The surface that this nanobody covered lay across several strands and adjoining loops of the target, a pyridoxamine 5'-phosphate oxidase N-terminal domain-containing protein from Actinomycetes. It mixed leucine, phenylalanine and proline with polar and charged side chains. All structures and outcomes here were computed, and none was measured.

Target sequence: MTGTDRARELLGRAPYVLLTTFRRDRTPVGTPVWVAPLGDGRIVLVTGATTGKVKRLRRDPQVLVAPCSARGRPHGRPVDARAVVLDEQDLPRVERALAAKYGWRFRAYGAVERLLERWGRPGHRVAVAVDVTG

Starting nanobody: QVQLVESGGALVQPGGSLRLSCAASGRSISGSPMRWYRQAPGKEREWVAYIPGSGSTPIYEDSVKGRFTISRDDARNTVYLQMNSLKPEDTAVYYCAALVFDNGRVTDYWGQGTQVTVSS

Predicted structure:
Amino acid sequence: MTGTDRARELLGRAPYVLLTTFRRDRTPVGTPVWVAPLGDGRIVLVTGATTGKVKRLRRDPQVLVAPCSARGRPHGRPVDARAVVLDEQDLPRVERALAAKYGWRFRAYGAVERLLERWGRPGHRVAVAVDVTG
Amino acid sequence: QVQLVESGGALVQPGGSLRLSCAASGRSISGSPMRWYRQAPGKEREWVAYIPGSGSTPIYEDSVKGRFTISRDDARNTVYLQMNSLKPEDTAVYYCAALVFDNGRVTDYWGQGTQVTVSS
């Protein structure tokens, strides 16, 4: 058992994870997110395709992750990770993993997002896989 | 609560080398991502180098890649910037920054800076 395996386990069980991405000038930006284990050692999340966090991680996939409160208050030391946007074909599998962990709360969030999409707001979601490297 | 003090800034000839140190006190920087920035007179502060809390693969701004190396010594609570092949455009005040995850808070601490001058 490695320290990386322990970190993956703790993050996969955490109700919220603080995902820290970086601006071009390396200013850190922390965003609390829901994550679920994918079964291959990675943790996954779903987020809006046009959000700042996605823009930042596409430029620089090196991120930090830590368990946190709903408001983003960290519960410990961050670990280094790499985040990659998954192919759209992977999205249903990731959504099932999140639904399995968060239940109706995740399904309700998805329903609200689809309603917002009708009003011209970007409703496209992407799946992001996070691989702990540290 | 964390104090960062940069040192090692000096006047050097073009092509020379210099090592900057960033000594932290008040708290261990182990696990904290560390960064170097610089600010030339009349210019915006710009990012130079980043090293993860783990000490894994650092990242550099393009103009310094291959010339500068960031490293950390968590036992001495210190981060270094080795600067080789220095150029006049590297003249700036260099700042160290630490991103510290504390009990329920994320705080970005900054040092006061150290002057590097590269004069032909």

Numbering ran sequentially along each chain, without an antibody scheme. Initially, the binder's framework met target D25 and R26, CDR1 lay on target L64, CDR2 reached target F22, R26, Q62 and D80, and CDR3 covered target P28, L64, P74 and P78. Each trial altered the parent, meaning the best design up to that point, and was compared with it.

## Trial 1: G31→Y and F101→W

Binder G31 in CDR1 had only grazed target R77 and P78, while F101 in CDR3 rested on target L64, P74 and P78. With both enlarged, predicted affinity was higher, and the variant became the parent. Y31 lay against target R77, and W101 spanned the target loop from P74 to P78. Broad rings probably suited this loop's prolines and arginine, although neither change was tested alone here.

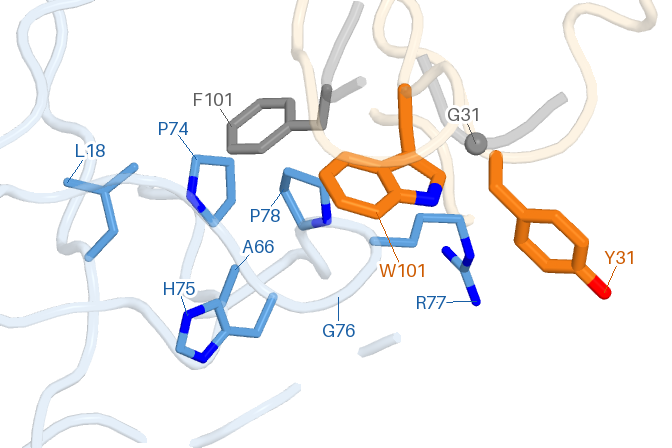
G31→Y and F101→W beside target P74 to P78, with old side chains gray, new ones orange and target residues blue. Each close-up shows one of several predicted models, with close polar atoms joined by dashes; only those that persist from model to model count as bonds in the text.

## Trial 2: T57→Y

In CDR2, binder T57 had made marginal contact with target Q62. The tyrosine variant was inferior by the score. Its backbone hydrogen-bonded to Q62, and binder I59 reached target R26, but these gains did not explain the decline.

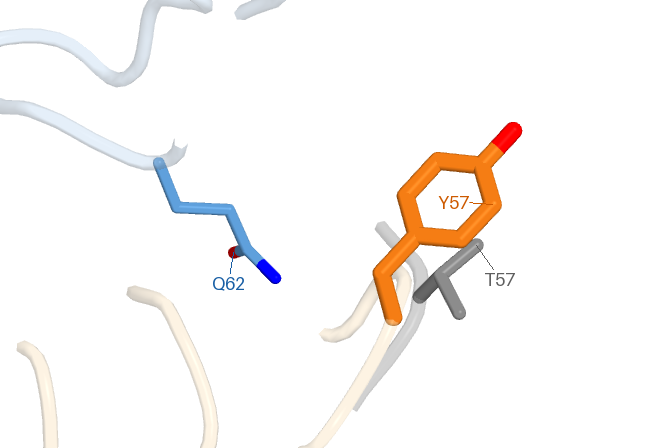
T57→Y next to target Q62.

## Trial 3: P52→L and W101→F

Binder P52 in CDR2 had sat at the edge of target Q62 and D80, and W101 along target P74 to P78. Predicted affinity was far lower, and no reliable binding arrangement emerged. Since the starting design had accommodated F101, losing the proline may have contributed, but the two effects were not separated.

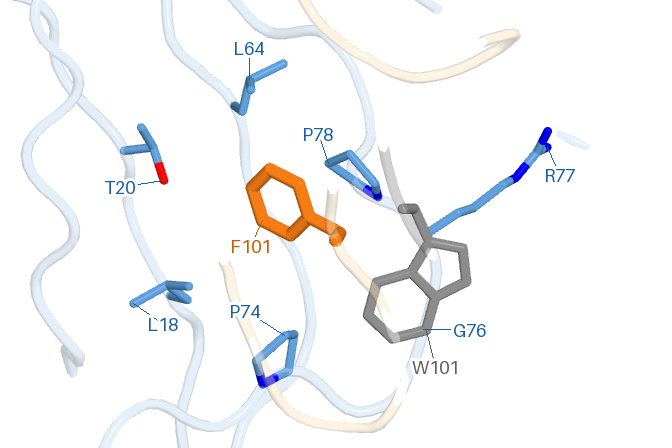
W101→F near target L64, P74, R77 and P78.

## Trial 4: W101→T

Threonine replaced the binder tryptophan that covered target P74 to P78. This change alone left the design far inferior by the score, with its position on the target uncertain. A short, polar side chain probably could not supply the broad face that this loop favored.

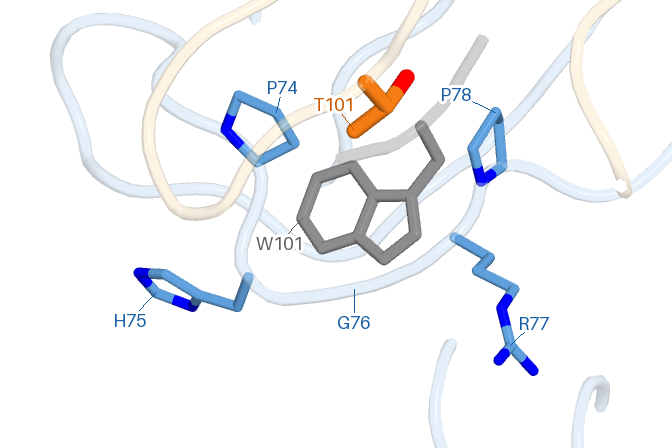
W101→T beside the target loop from P74 to P78.

## Trial 5: G104→D

Binder G104 in CDR3 had lightly brushed target R73 and P74. Aspartate gave lower predicted affinity. It settled against R73, while binder W101 exchanged target H75 and G76 for L64, and binder G53 lost a backbone hydrogen bond to target D80. Glycine's conformational freedom may have mattered more than an opposite charge beside the arginine.

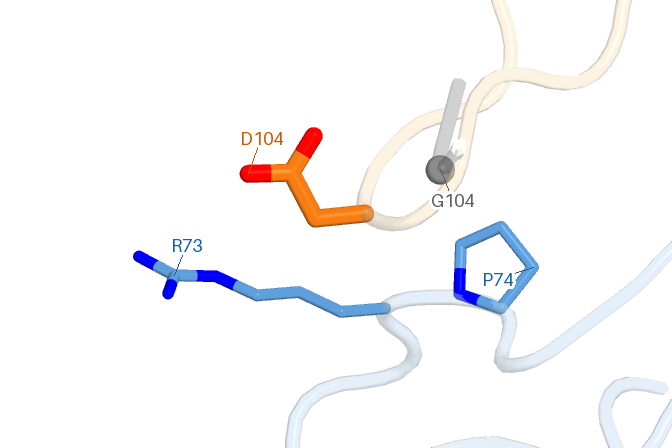
G104→D with target R73 and P74.

## Trial 6: Y50→D and L99→N

Binder Y50 in CDR2 had leaned on target F22 and R26, and L99 in CDR3 on target F22 and P28. By the score, the pair was inferior to the parent, and the complex could not be modelled with confidence. Both changes placed small polar groups by a largely nonpolar patch, so either could have been responsible.

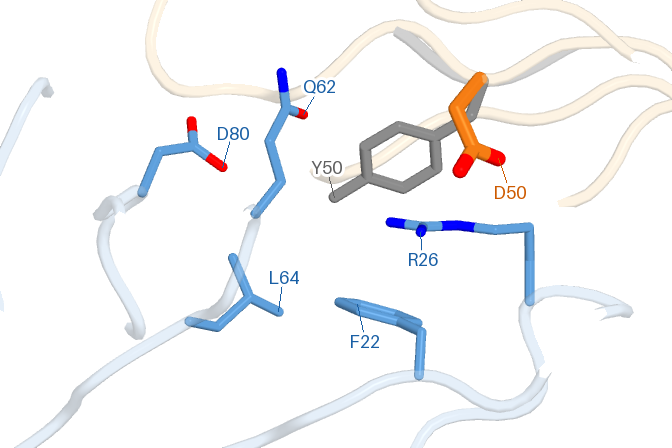
Y50→D, laid onto the parent's pose, near target F22 and R26.

## Trial 7: L99→I and W101→Q

The binder's L99 had contacted target F22 and P28, and its W101 target P74 to P78. Changing both made predicted affinity much lower and left no dependable pose. Loss of the aromatic ring was the likelier cause, given the threonine result, although isoleucine's share was unknown.

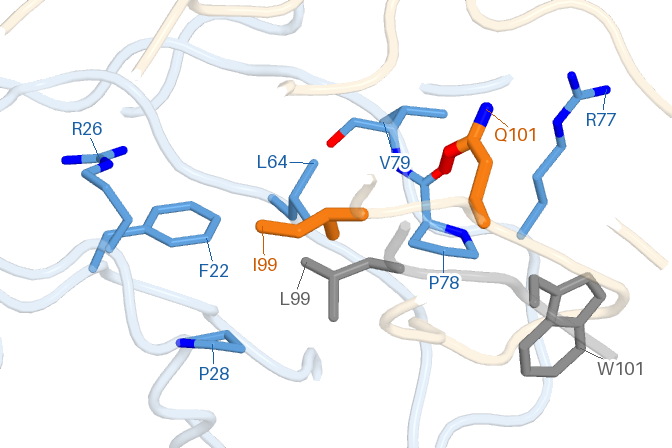
L99→I and W101→Q among target F22, P28, L64, R77 and P78.

## Trial 8: P52→R

Arginine took the place of the binder proline that skirted target Q62 and D80. The result was inferior by the score. R52 pressed against both residues and hydrogen-bonded to Q62, but neighboring binder G53 lost its backbone bond to target D80. The compact, rigid proline may have held CDR2 in a shape that extra contacts could not make up for.

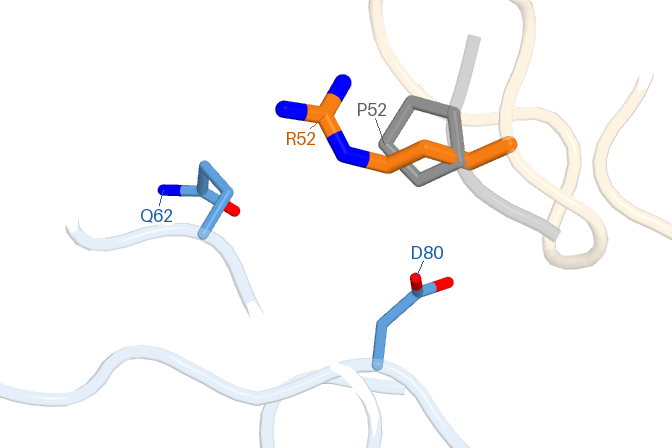
P52→R with target Q62 and D80.

## Trial 9: L99→I and V106→Y

Within CDR3, binder L99 had rested on target F22 and P28, and V106 on target P78. Predicted affinity was higher, and both changes were carried forward. I99 kept leucine's partners, whereas Y106 reached target L18, P74, R77 and P78 and hydrogen-bonded to the backbone of target G76. Binder Y37 and W101 also gained bonds to the target backbone. Tyrosine's wider reach suggested that it drove the gain, though this trial did not isolate it.

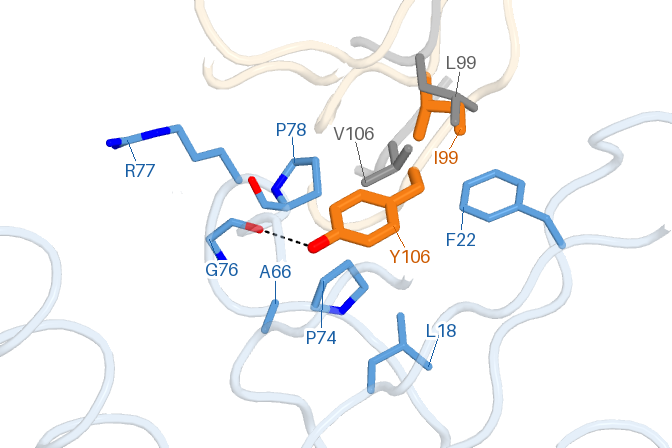
L99→I and V106→Y near target L18, F22, P74, G76, R77 and P78.

## Trial 10: Y31→G

Binder Y31, which lay against target R77, reverted to glycine. The variant proved far inferior by the score. G31 scarcely reached target R77 and P78, and a new contact between binder P52 and target D80 did not compensate. The ring's packing against the long arginine side chain therefore appeared important in itself.

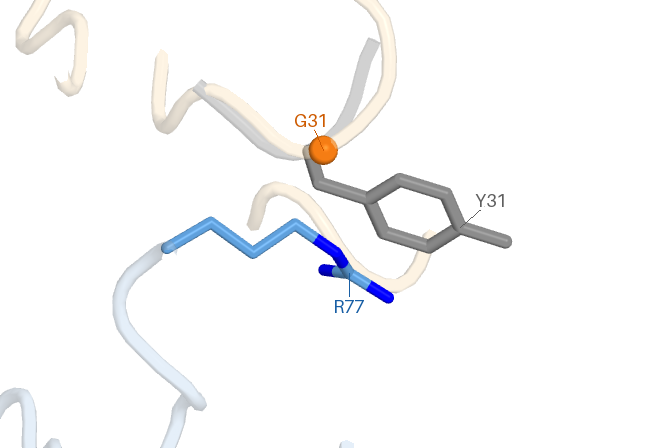
Y31→G beside target R77.

## Trial 11: P52→F

Binder P52, still in glancing contact with target Q62 and D80, became phenylalanine. Far lower predicted affinity followed, without a trustworthy pose. Together with the leucine and arginine variants, this suggested that the position had little room for bulk or needed proline's backbone constraint.

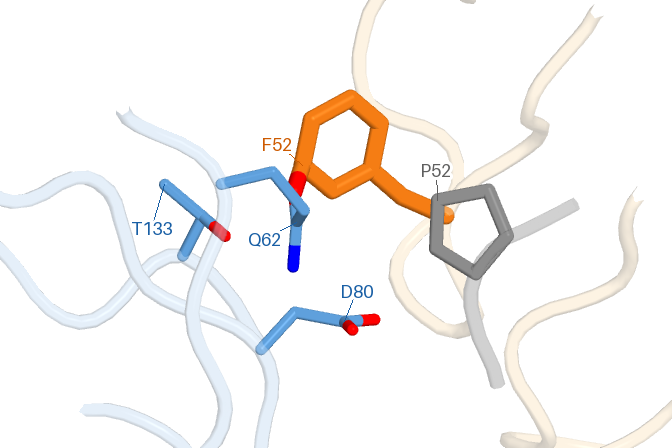
P52→F near target Q62, D80 and T133.

## Trial 12: Y31→D and Y106→R

Both binder tyrosines had touched target R77, and Y106 also met target L18, P74, G76 and P78. The charged pair was greatly inferior by the score and could not be placed reliably. Two rings were lost, and the new arginine may have been repelled by the target's basic loop, but the individual costs remained unresolved.

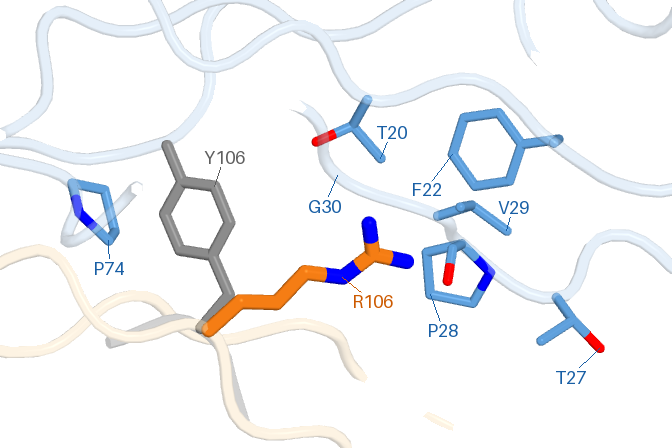
Y106→R, laid onto the parent's pose, with target T20, F22, P28 and P74.

## Trial 13: W101→Y

Binder W101 had covered target P74 to R77 and hydrogen-bonded to the P74 backbone. Tyrosine was superior by the score and was retained. It touched target P74, G76 and R77, giving up H75 and the bond to P74. The contacts did not explain the gain, though a smaller ring may have fitted better alongside binder Y106.

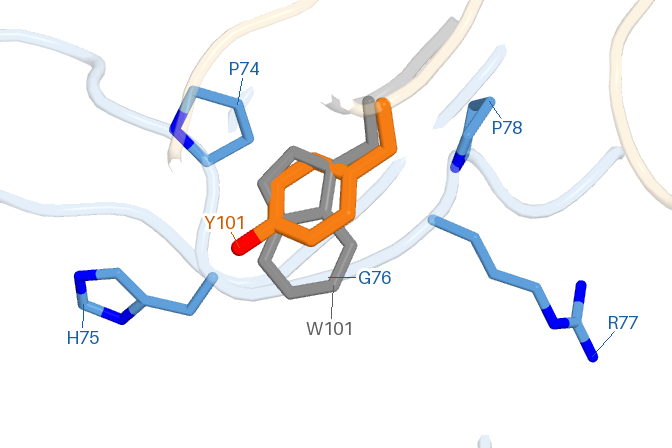
W101→Y against target P74 to P78.

## Trial 14: Y106→V

Binder Y106 had bridged target L18, P74, R77 and P78 while bonding to the target G76 backbone. With valine restored, predicted affinity was far lower and the binding geometry was uncertain. This single change supported the reading of trial 9: valine probably lacked both the reach and the hydrogen-bonding group for this site.

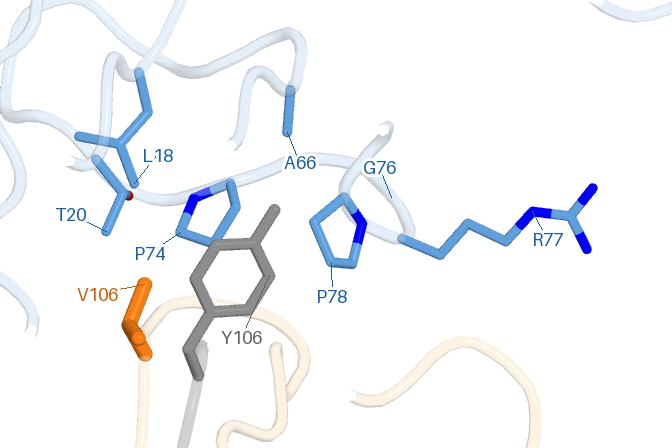
Y106→V near target L18, P74, G76, R77 and P78.

## Trial 15: I99→F

Binder I99 had sat against target F22 and P28. Phenylalanine brought higher predicted affinity and was kept. F99 retained target P28 and traded F22 for L64. Elsewhere, binder G104 gained a backbone hydrogen bond to target R73, while binder G53 lost its bond to target D80. The larger nonpolar ring plausibly filled the space over the strands better.

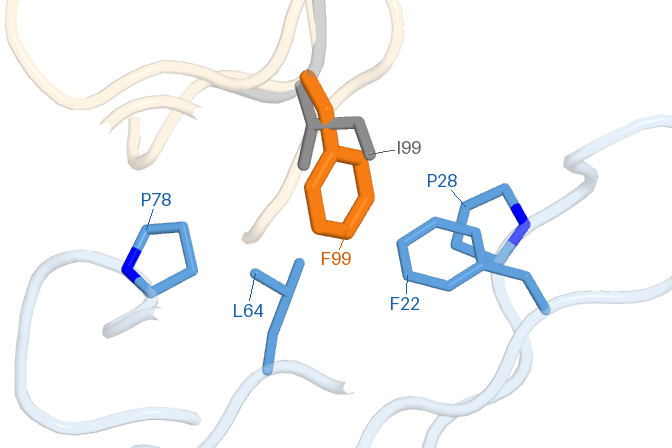
I99→F among target F22, P28, L64 and P78.

## The resulting design

The variant from trial 15 was the best overall and far superior to the start by the score. Its net changes were G31→Y, L99→F, F101→Y and V106→Y, and its interface was predicted with confidence.

Final nanobody: QVQLVESGGALVQPGGSLRLSCAASGRSISYSPMRWYRQAPGKEREWVAYIPGSGSTPIYEDSVKGRFTISRDDARNTVYLQMNSLKPEDTAVYYCAAFVYDNGRYTDYWGQGTQVTVSS

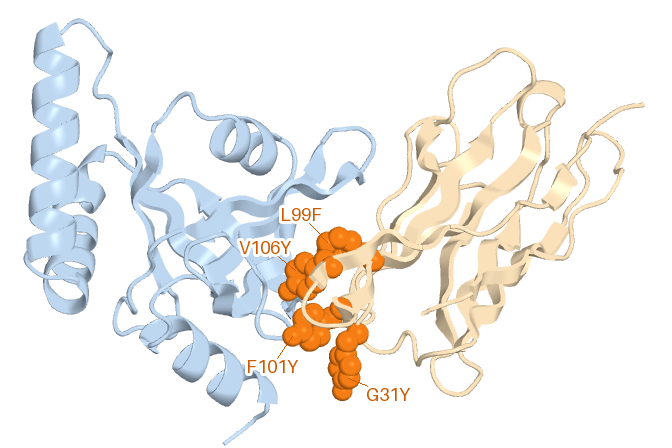
The whole final complex, with the target pale blue, the binder pale orange and side chains differing from the start as orange spheres.

## What the predictions favored

Above all, the predictions favored aromatic side chains around the target loop from P74 to P78. In the final model, binder Y31 lay on target R77, while binder Y101 and Y106 covered the loop and each hydrogen-bonded to the target G76 backbone. Binder position 99 did best with phenylalanine over target P28 and L64.

Unchanged binder residues completed the interface, although their individual importance was untested. R35, Y37, W47 and Y50 met the target patch of F22, D25 and R26, P33 rested on target L64 and P78, I59 touched target Q62, and S54 hydrogen-bonded to target D80.

The predictions also favored keeping binder P52, T57 and G104, where larger replacements fared worse even when they added contacts. The changes to avoid most were a bulky nonpolar residue at binder position 52 and the exchange of the rings at 31, 101 and 106 for the small, polar or charged side chains tried there.